Minibinder design against a Ferrimonas acyl dehydratase

The target is an acyl dehydratase from Ferrimonas.

Target sequence: MLDTTHIGHRFPPFRVPLEAGRLAFFCRTIGETNPLYFDLQVAREAGLPGVMMPPTFLFSLDLESPQAWPVLTLLDMDIAKVLHGGQEFEYLKPVYSGDSIEVHSQVENIVARKGGRLELVELQNHYLDRAGEMVARAKVTLVYCND

Starting binder: GPDIIRLDADDKKDRNELRLLYVAKAAEAVRQAGNFTGKRRELWDLAIEMIEKGVVRGEDISEKAFARLRELFFEVMQ

The two are predicted to dock like this:
Amino acid sequence: MLDTTHIGHRFPPFRVPLEAGRLAFFCRTIGETNPLYFDLQVAREAGLPGVMMPPTFLFSLDLESPQAWPVLTLLDMDIAKVLHGGQEFEYLKPVYSGDSIEVHSQVENIVARKGGRLELVELQNHYLDRAGEMVARAKVTLVYCND
Amino acid sequence: GPDIIRLDADDKKDRNELRLLYVAKAAEAVRQAGNFTGKRRELWDLAIEMIEKGVVRGEDISEKAFARLRELFFEVMQ
């Protein structure tokens, strides 16, 4: 059983620069074809300060933590028993290449289901731009499968 | 106003999209490291194959392939 005293735990924040080349590679790997996400000239001609950050790139940002898999270490989780049960992204304002994003993550909840055979770990992530404004939020739901 | 994207692993299409996001991150991590030997080479080869099948051919990512990718990704990120 996961230790519920960690509800409310805040992980150390970290900052990730948004380089256009990284965004273009991500776009290629997910099959994005809109050039506003990967062609700097097209983006500039459209009046944007850079290429747009693709909506699901927040997923990649979450995995840039200097400590690999910090929630697994915090809760002593066996990765073989972890499933990614759900993901929500909420976008509050556009983000462009050339900015950097500070990722703040916390354990929002730990709750047992099915008599303790499953435990849900909910993370709340906040994403701040260089000016300190929140540009997005995410909710991550991990499912921990006990025997 | 705010836009919301929700992916639910109980939905087959959403689960496949979540898996593709993991695959994309794994490929990016190997590319950023610049070292394509050992477990990183294996992870890269698997991730590129999965992207080709998933994105180019429209095939679902299998449970077995994804489980191997996760195992390699966890080892590489250590």

All structures and binding effects described here are model predictions, not experimental measurements.

Trial 1. The binder receives Y22E and F74M. Tyr22 rests against target Phe59 and His84, hydrogen bonding to the latter, while Phe74 sits among target Trp69, Leu72 and Ile79. Computed binding goes down sharply, so the starting design remains the current lead. Glu22 loses His84 and Met74 loses Leu72, suggesting that one or both rings are needed to cover these largely nonpolar surfaces.

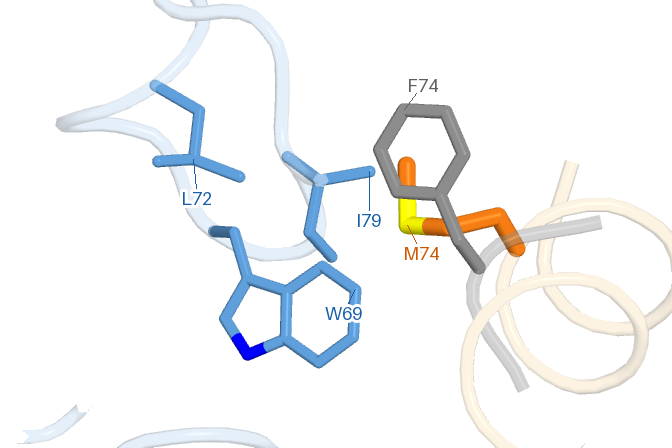
F74M, with the old side chain gray, the new one orange, and target Trp69, Leu72 and Ile79 blue. Only one of the repeated predictions is pictured each time, with dashes for its possible hydrogen bonds; the description keeps to bonds found in a majority of the models.

Trial 2. A24S and R31K alter the binder's first helix, where Ala24 touches target Phe26 and Arg31 lies on target Phe25, near target Arg28. Predicted binding is stronger, and both edits are kept. Ser24 hydrogen bonds to target Thr29, and Lys31 holds Phe25 without closely approaching the positive Arg28. The new bond, reduced repulsion or both may be responsible.

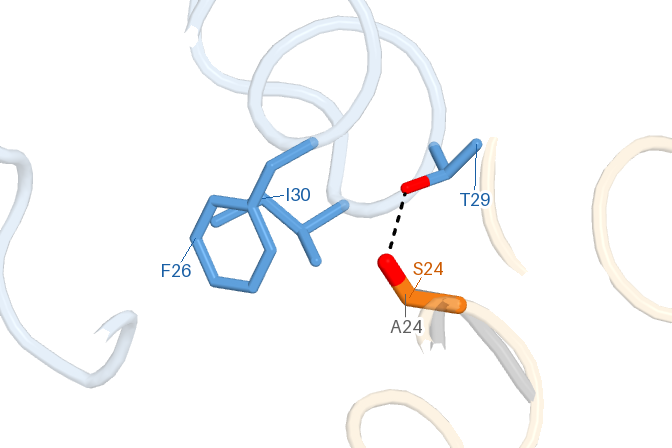
A24S with target Phe26, Thr29 and Ile30.

Trial 3. I4S replaces a binder strand residue lying against target Glu88 and Glu90, and R40H replaces a second-helix residue with no stable target contact. The variant scores above the current lead and takes its place. Ser4 only grazes the target, His40 stays unengaged, and binder Leu18 regains a contact with target His84 lost in trial 2. These contacts do not clearly explain the gain.

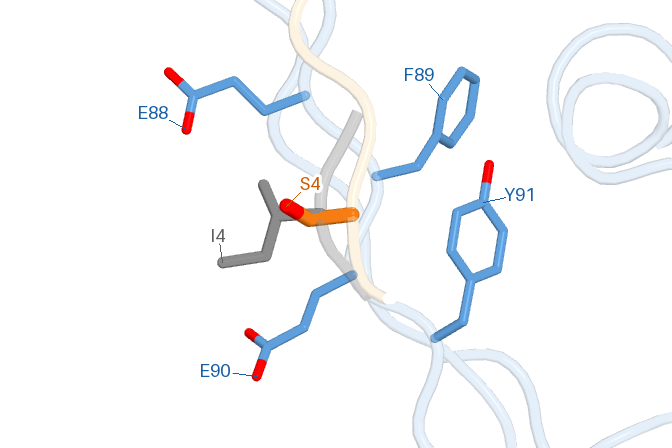
I4S beside target Glu88, Phe89, Glu90 and Tyr91.

Trial 4. The edits are L20K and K25Q. Binder Leu20 touches target Ile30, and binder Lys25 lies along target Ser60 and Leu63, forming a salt bridge to Glu64 near Arg22. Computed binding is about the same, and neither edit is kept. Lys20 hardly reaches Ile30, but Gln25 hydrogen bonds to Arg22, Ser60 and Glu64, which may compensate for the lost bridge.

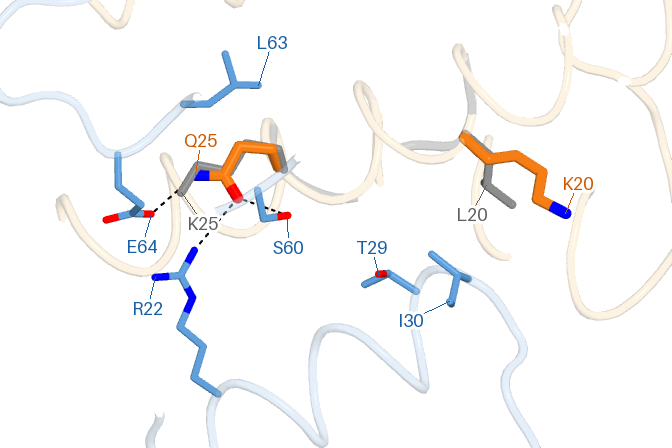
K25Q and L20K with target Arg22, Ile30, Ser60, Leu63 and Glu64.

Trial 5. A9S and F74Y each add a hydroxyl to the binder. Ala9 makes a backbone hydrogen bond with target Gly85, and Phe74 contacts target Trp69, Leu72 and Ile79. The variant is predicted to bind far worse and is dropped. Ser9 still bonds to Gly85, whereas Tyr74 retains only Ile79. The hydrophobic patch may accommodate a hydroxyl poorly, though A9S could contribute.

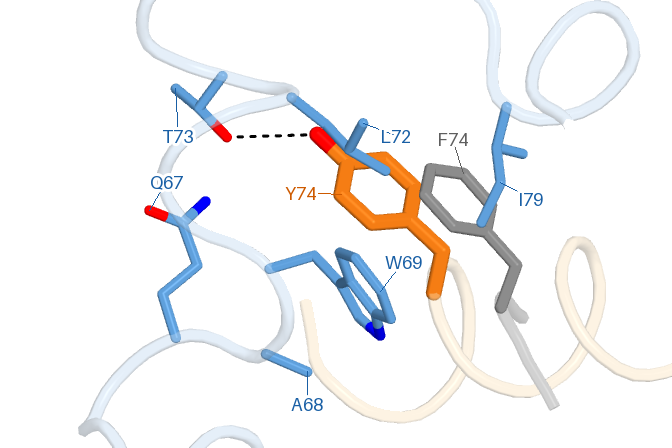
F74Y among target residues including Trp69, Leu72 and Ile79.

Trial 6. L21M changes the binder leucine seated against target Phe26, Thr56 and Phe59. E28S changes the glutamate that pairs with target Arg22 and leans on target Phe25. Predicted binding is much weaker, so the current lead stands. Met21 loses Phe26, Ser28 has no lasting contact, and binder Tyr22 parts from target His84. Both poorer packing and the missing salt bridge are plausible causes.

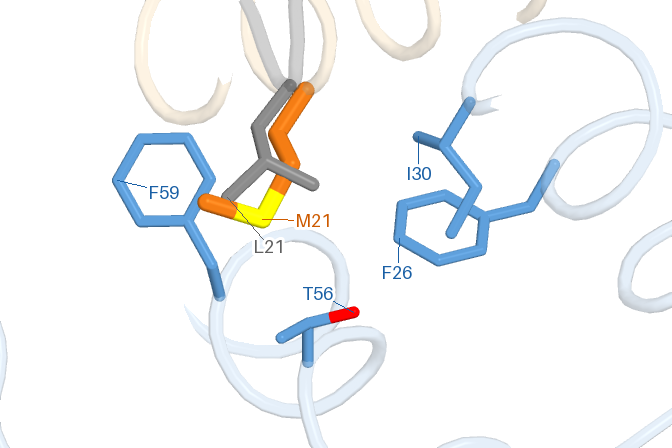
L21M with target Phe26, Ile30, Thr56 and Phe59.

Trial 7. D3G and R70L affect binder residues that hydrogen bond to the target backbone, Asp3 at Tyr91 and Arg70 at Val82. The variant scores about level with the current lead and is not adopted. Gly3 preserves its bond, which needs only backbone atoms. Leu70 disengages, suggesting that the arginine's bond is dispensable.

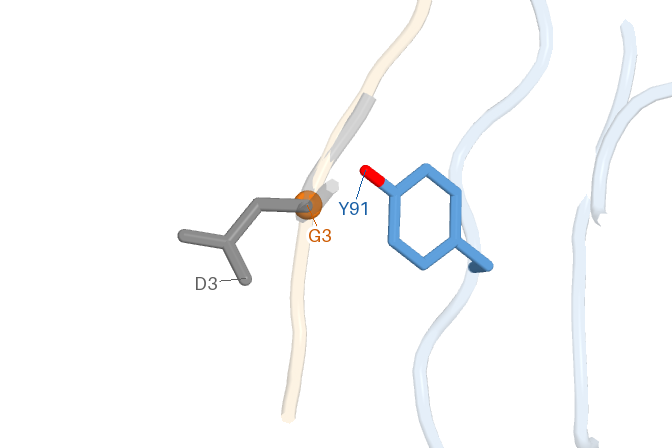
D3G beside target Tyr91.

Trial 8. L21A shortens the binder side chain touching target Phe26, Thr56 and Phe59, and K31Q neutralizes the one on target Phe25. The pair is predicted to weaken binding greatly and is discarded. Gln31 keeps Phe25, but Ala21 loses Thr56 and Phe59, and binder Ala9 loses its bond to target Gly85. Alanine probably leaves the leucine's space underfilled.

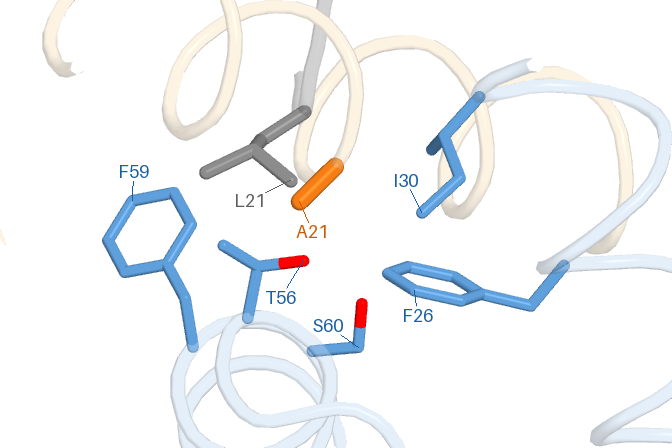
L21A with target Phe26, Thr56, Phe59 and Ser60.

Trial 9. L7V is combined with K25G. Binder Leu7 pairs through its backbone with target Gln87, while binder Lys25 engages target Ser60, Leu63 and Glu64. The variant scores far below the current lead, which stays. Its placement on the target is too uncertain for contacts to be read. Glycine removes the side chain and tends to destabilize helices, a possible cause that cannot be separated from L7V.

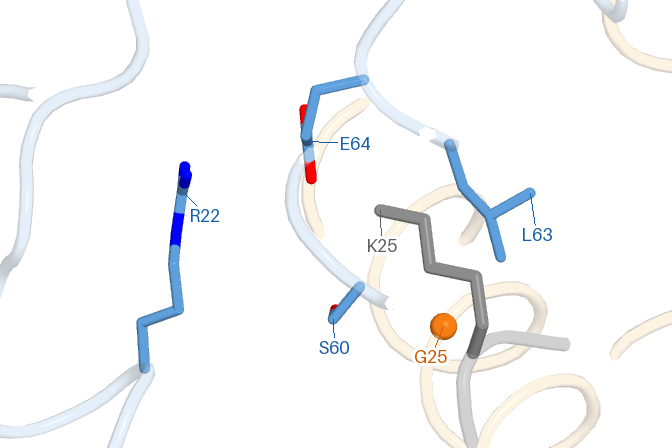
K25G with target Arg22, Ser60, Leu63 and Glu64.

Trial 10. K25R changes the binder's salt-bridge partner for target Glu64, and I51T changes a second-helix residue resting on target Thr29. Computed binding goes down, and both edits are set aside. Arg25 keeps the bridge and adds a hydrogen bond to the backbone of target Leu63, while Thr51 still touches Thr29. The contacts leave this loss unexplained.

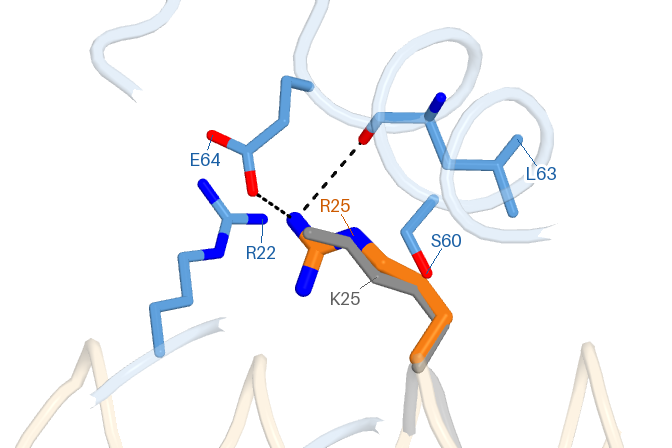
K25R near target Arg22, Ser60, Leu63 and Glu64.

Trial 11. E28D and R70K both conserve charge. Binder Glu28 contacts target Arg22 and Phe25, and binder Arg70 bonds to the backbone of target Val82. Predicted binding is essentially unchanged, so the current lead is retained. Asp28 maintains the salt bridge and packing, and Lys70 bonds to target Ile79 as well as Val82. Both positions seem to tolerate a shorter side chain of like charge.

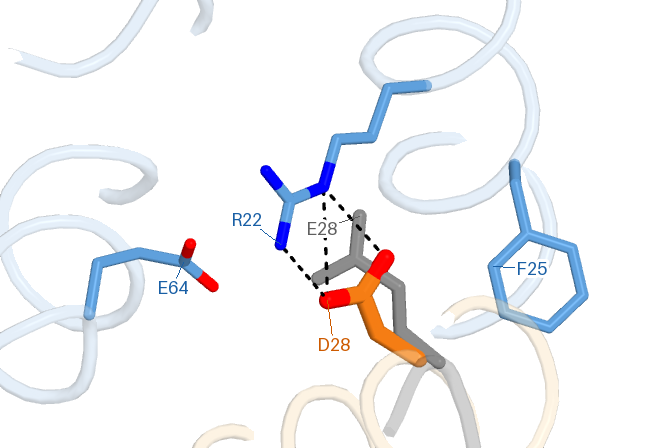
E28D with target Arg22, Phe25 and Glu64.

Trial 12. K25I and M77V introduce branched hydrophobic residues where binder Lys25 pairs with target Glu64 and binder Met77 touches target Trp69. The variant is predicted to bind much worse and is not kept. Val77 still meets Trp69, while Ile25 contacts target Phe59, Ser60 and Leu63 but offers Glu64 no partner. Since glutamine is tolerated in trial 4, lost polarity may matter more than lost charge.

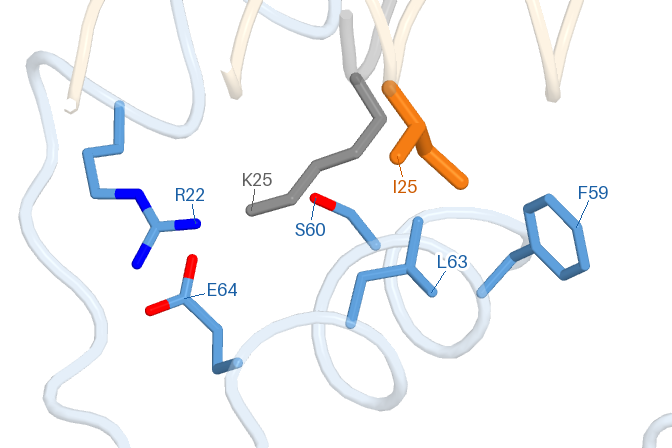
K25I with target Arg22, Phe59, Ser60, Leu63 and Glu64.

Trial 13. The binder takes D3S, at the backbone link to target Tyr91, and F73L, at a ring touching target Leu63 and Trp69. Computed binding holds roughly steady, and the edits are not carried forward. Ser3 keeps the link. Leu73 retains Trp69, and binder Met77 picks up Leu63, perhaps covering for the smaller residue.

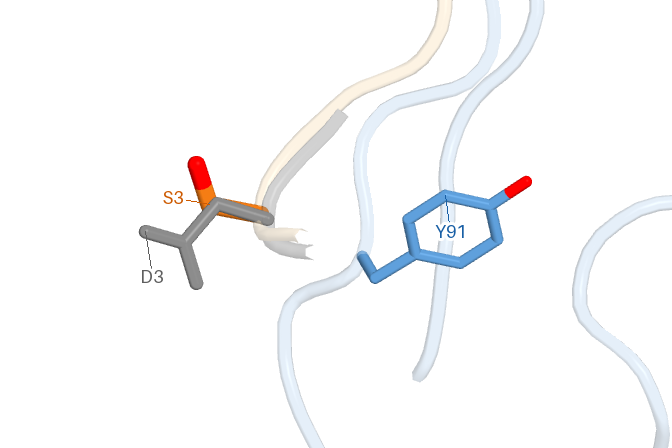
D3S next to target Tyr91.

Trial 14. Q32M replaces a binder residue that merely brushes target Arg22 and Glu64, and I51V trims the one against target Thr29. The variant scores about the same as the current lead, which remains. Met32 makes no persistent contact and Val51 still reaches Thr29, so little of importance appears to change.

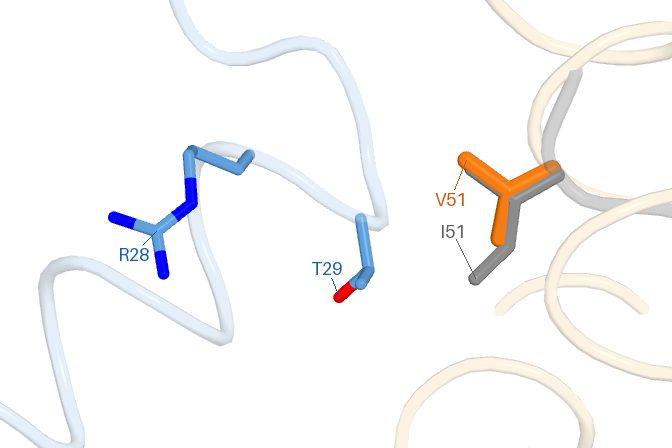
I51V beside target Arg28 and Thr29.

Trial 15. D3N accompanies F74M, revisiting the binder's link to target Tyr91 and its ring against target Trp69, Leu72 and Ile79. Predicted binding is weaker, and the pair is dropped. Asn3 preserves the link, but Met74 again misses Leu72, and binder Leu18 and Tyr22 lose target His84. Because other edits at position 3 are tolerated, F74M is the likelier cause. The larger fall in trial 1 then suggests a separate cost for Y22E.

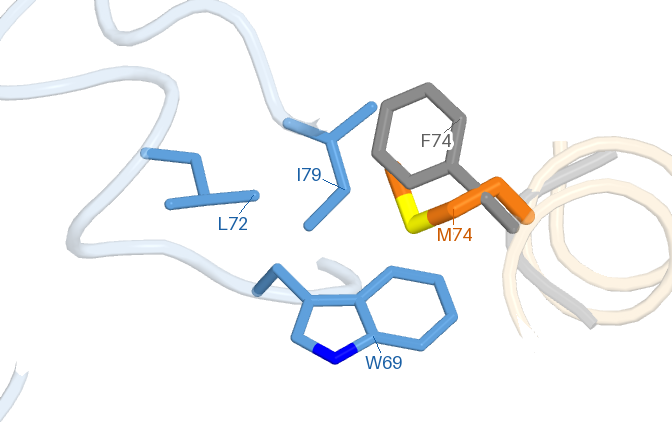
F74M with target Trp69, Leu72 and Ile79.

Trial 16. A27K and E28R place positive charges at binder positions touching target Phe25, where Glu28 also pairs with target Arg22. Computed binding goes down steeply, and neither edit is kept. No reliable bound arrangement emerges. Repulsion from Arg22 or crowding by binder Lys27 could be responsible.

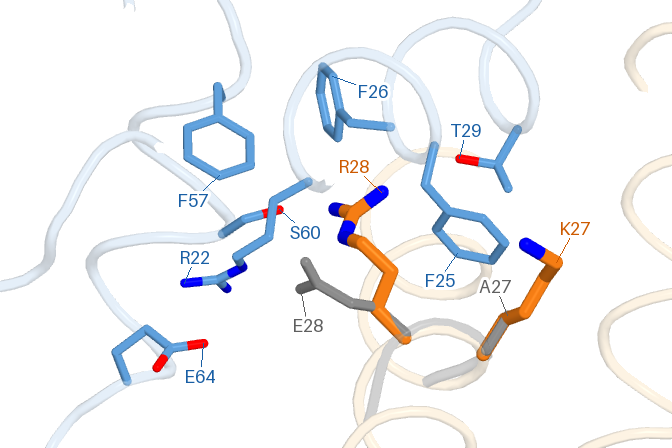
E28R and A27K overlaid on the current lead's pose, near target Arg22, Phe25, Phe26 and Glu64.

The best design is the one from trial 3, carrying I4S, A24S, R31K and R40H. It is predicted to bind far better than the starting design, with a confidently modelled interface.

Final binder: GPDSIRLDADDKKDRNELRLLYVSKAAEAVKQAGNFTGKHRELWDLAIEMIEKGVVRGEDISEKAFARLRELFFEVMQ

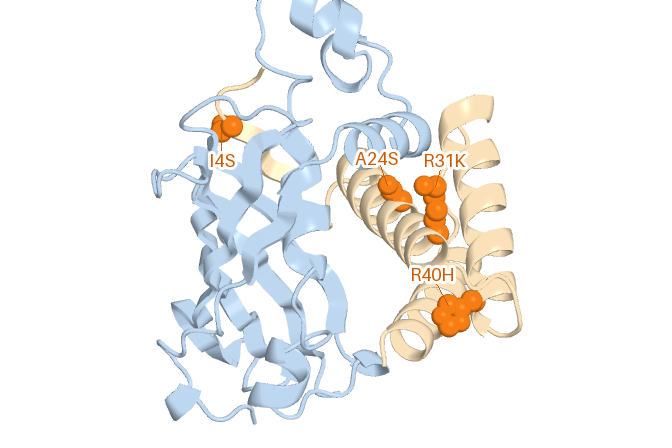
The final complex, with the target pale blue, the binder pale orange and side chains that differ from the start as orange spheres.

The predictions favor a binder that pairs a strand with the target's Gly85 to Tyr91 segment and lays helices over the neighboring hydrophobic surface. Binder positions 3, 5, 7 and 9 supply the backbone bonds. Because the edits come in pairs, individual side-chain preferences are inferences. The packing appears to rest on binder Leu21 against target Phe26, Thr56 and Phe59, binder Tyr22 against target Phe59 and His84, and binder Phe74 against target Trp69, Leu72 and Ile79.

Around that core, the predictions favor lysine or glutamine at binder position 25 facing target Glu64, and an acidic residue at 28 facing target Arg22. Binder Ser24, bonded to target Thr29, is favored together with Lys31, as is Ser4 together with His40. Binder positions 3, 32, 70 and 73 accept the substitutions tried. The changes to avoid, as they accompany weaker predicted binding, are alanine or methionine at 21, glutamate at 22, methionine or tyrosine at 74, glycine, isoleucine and possibly arginine at 25, loss of the acid at 28, and positive charges at 27 and 28.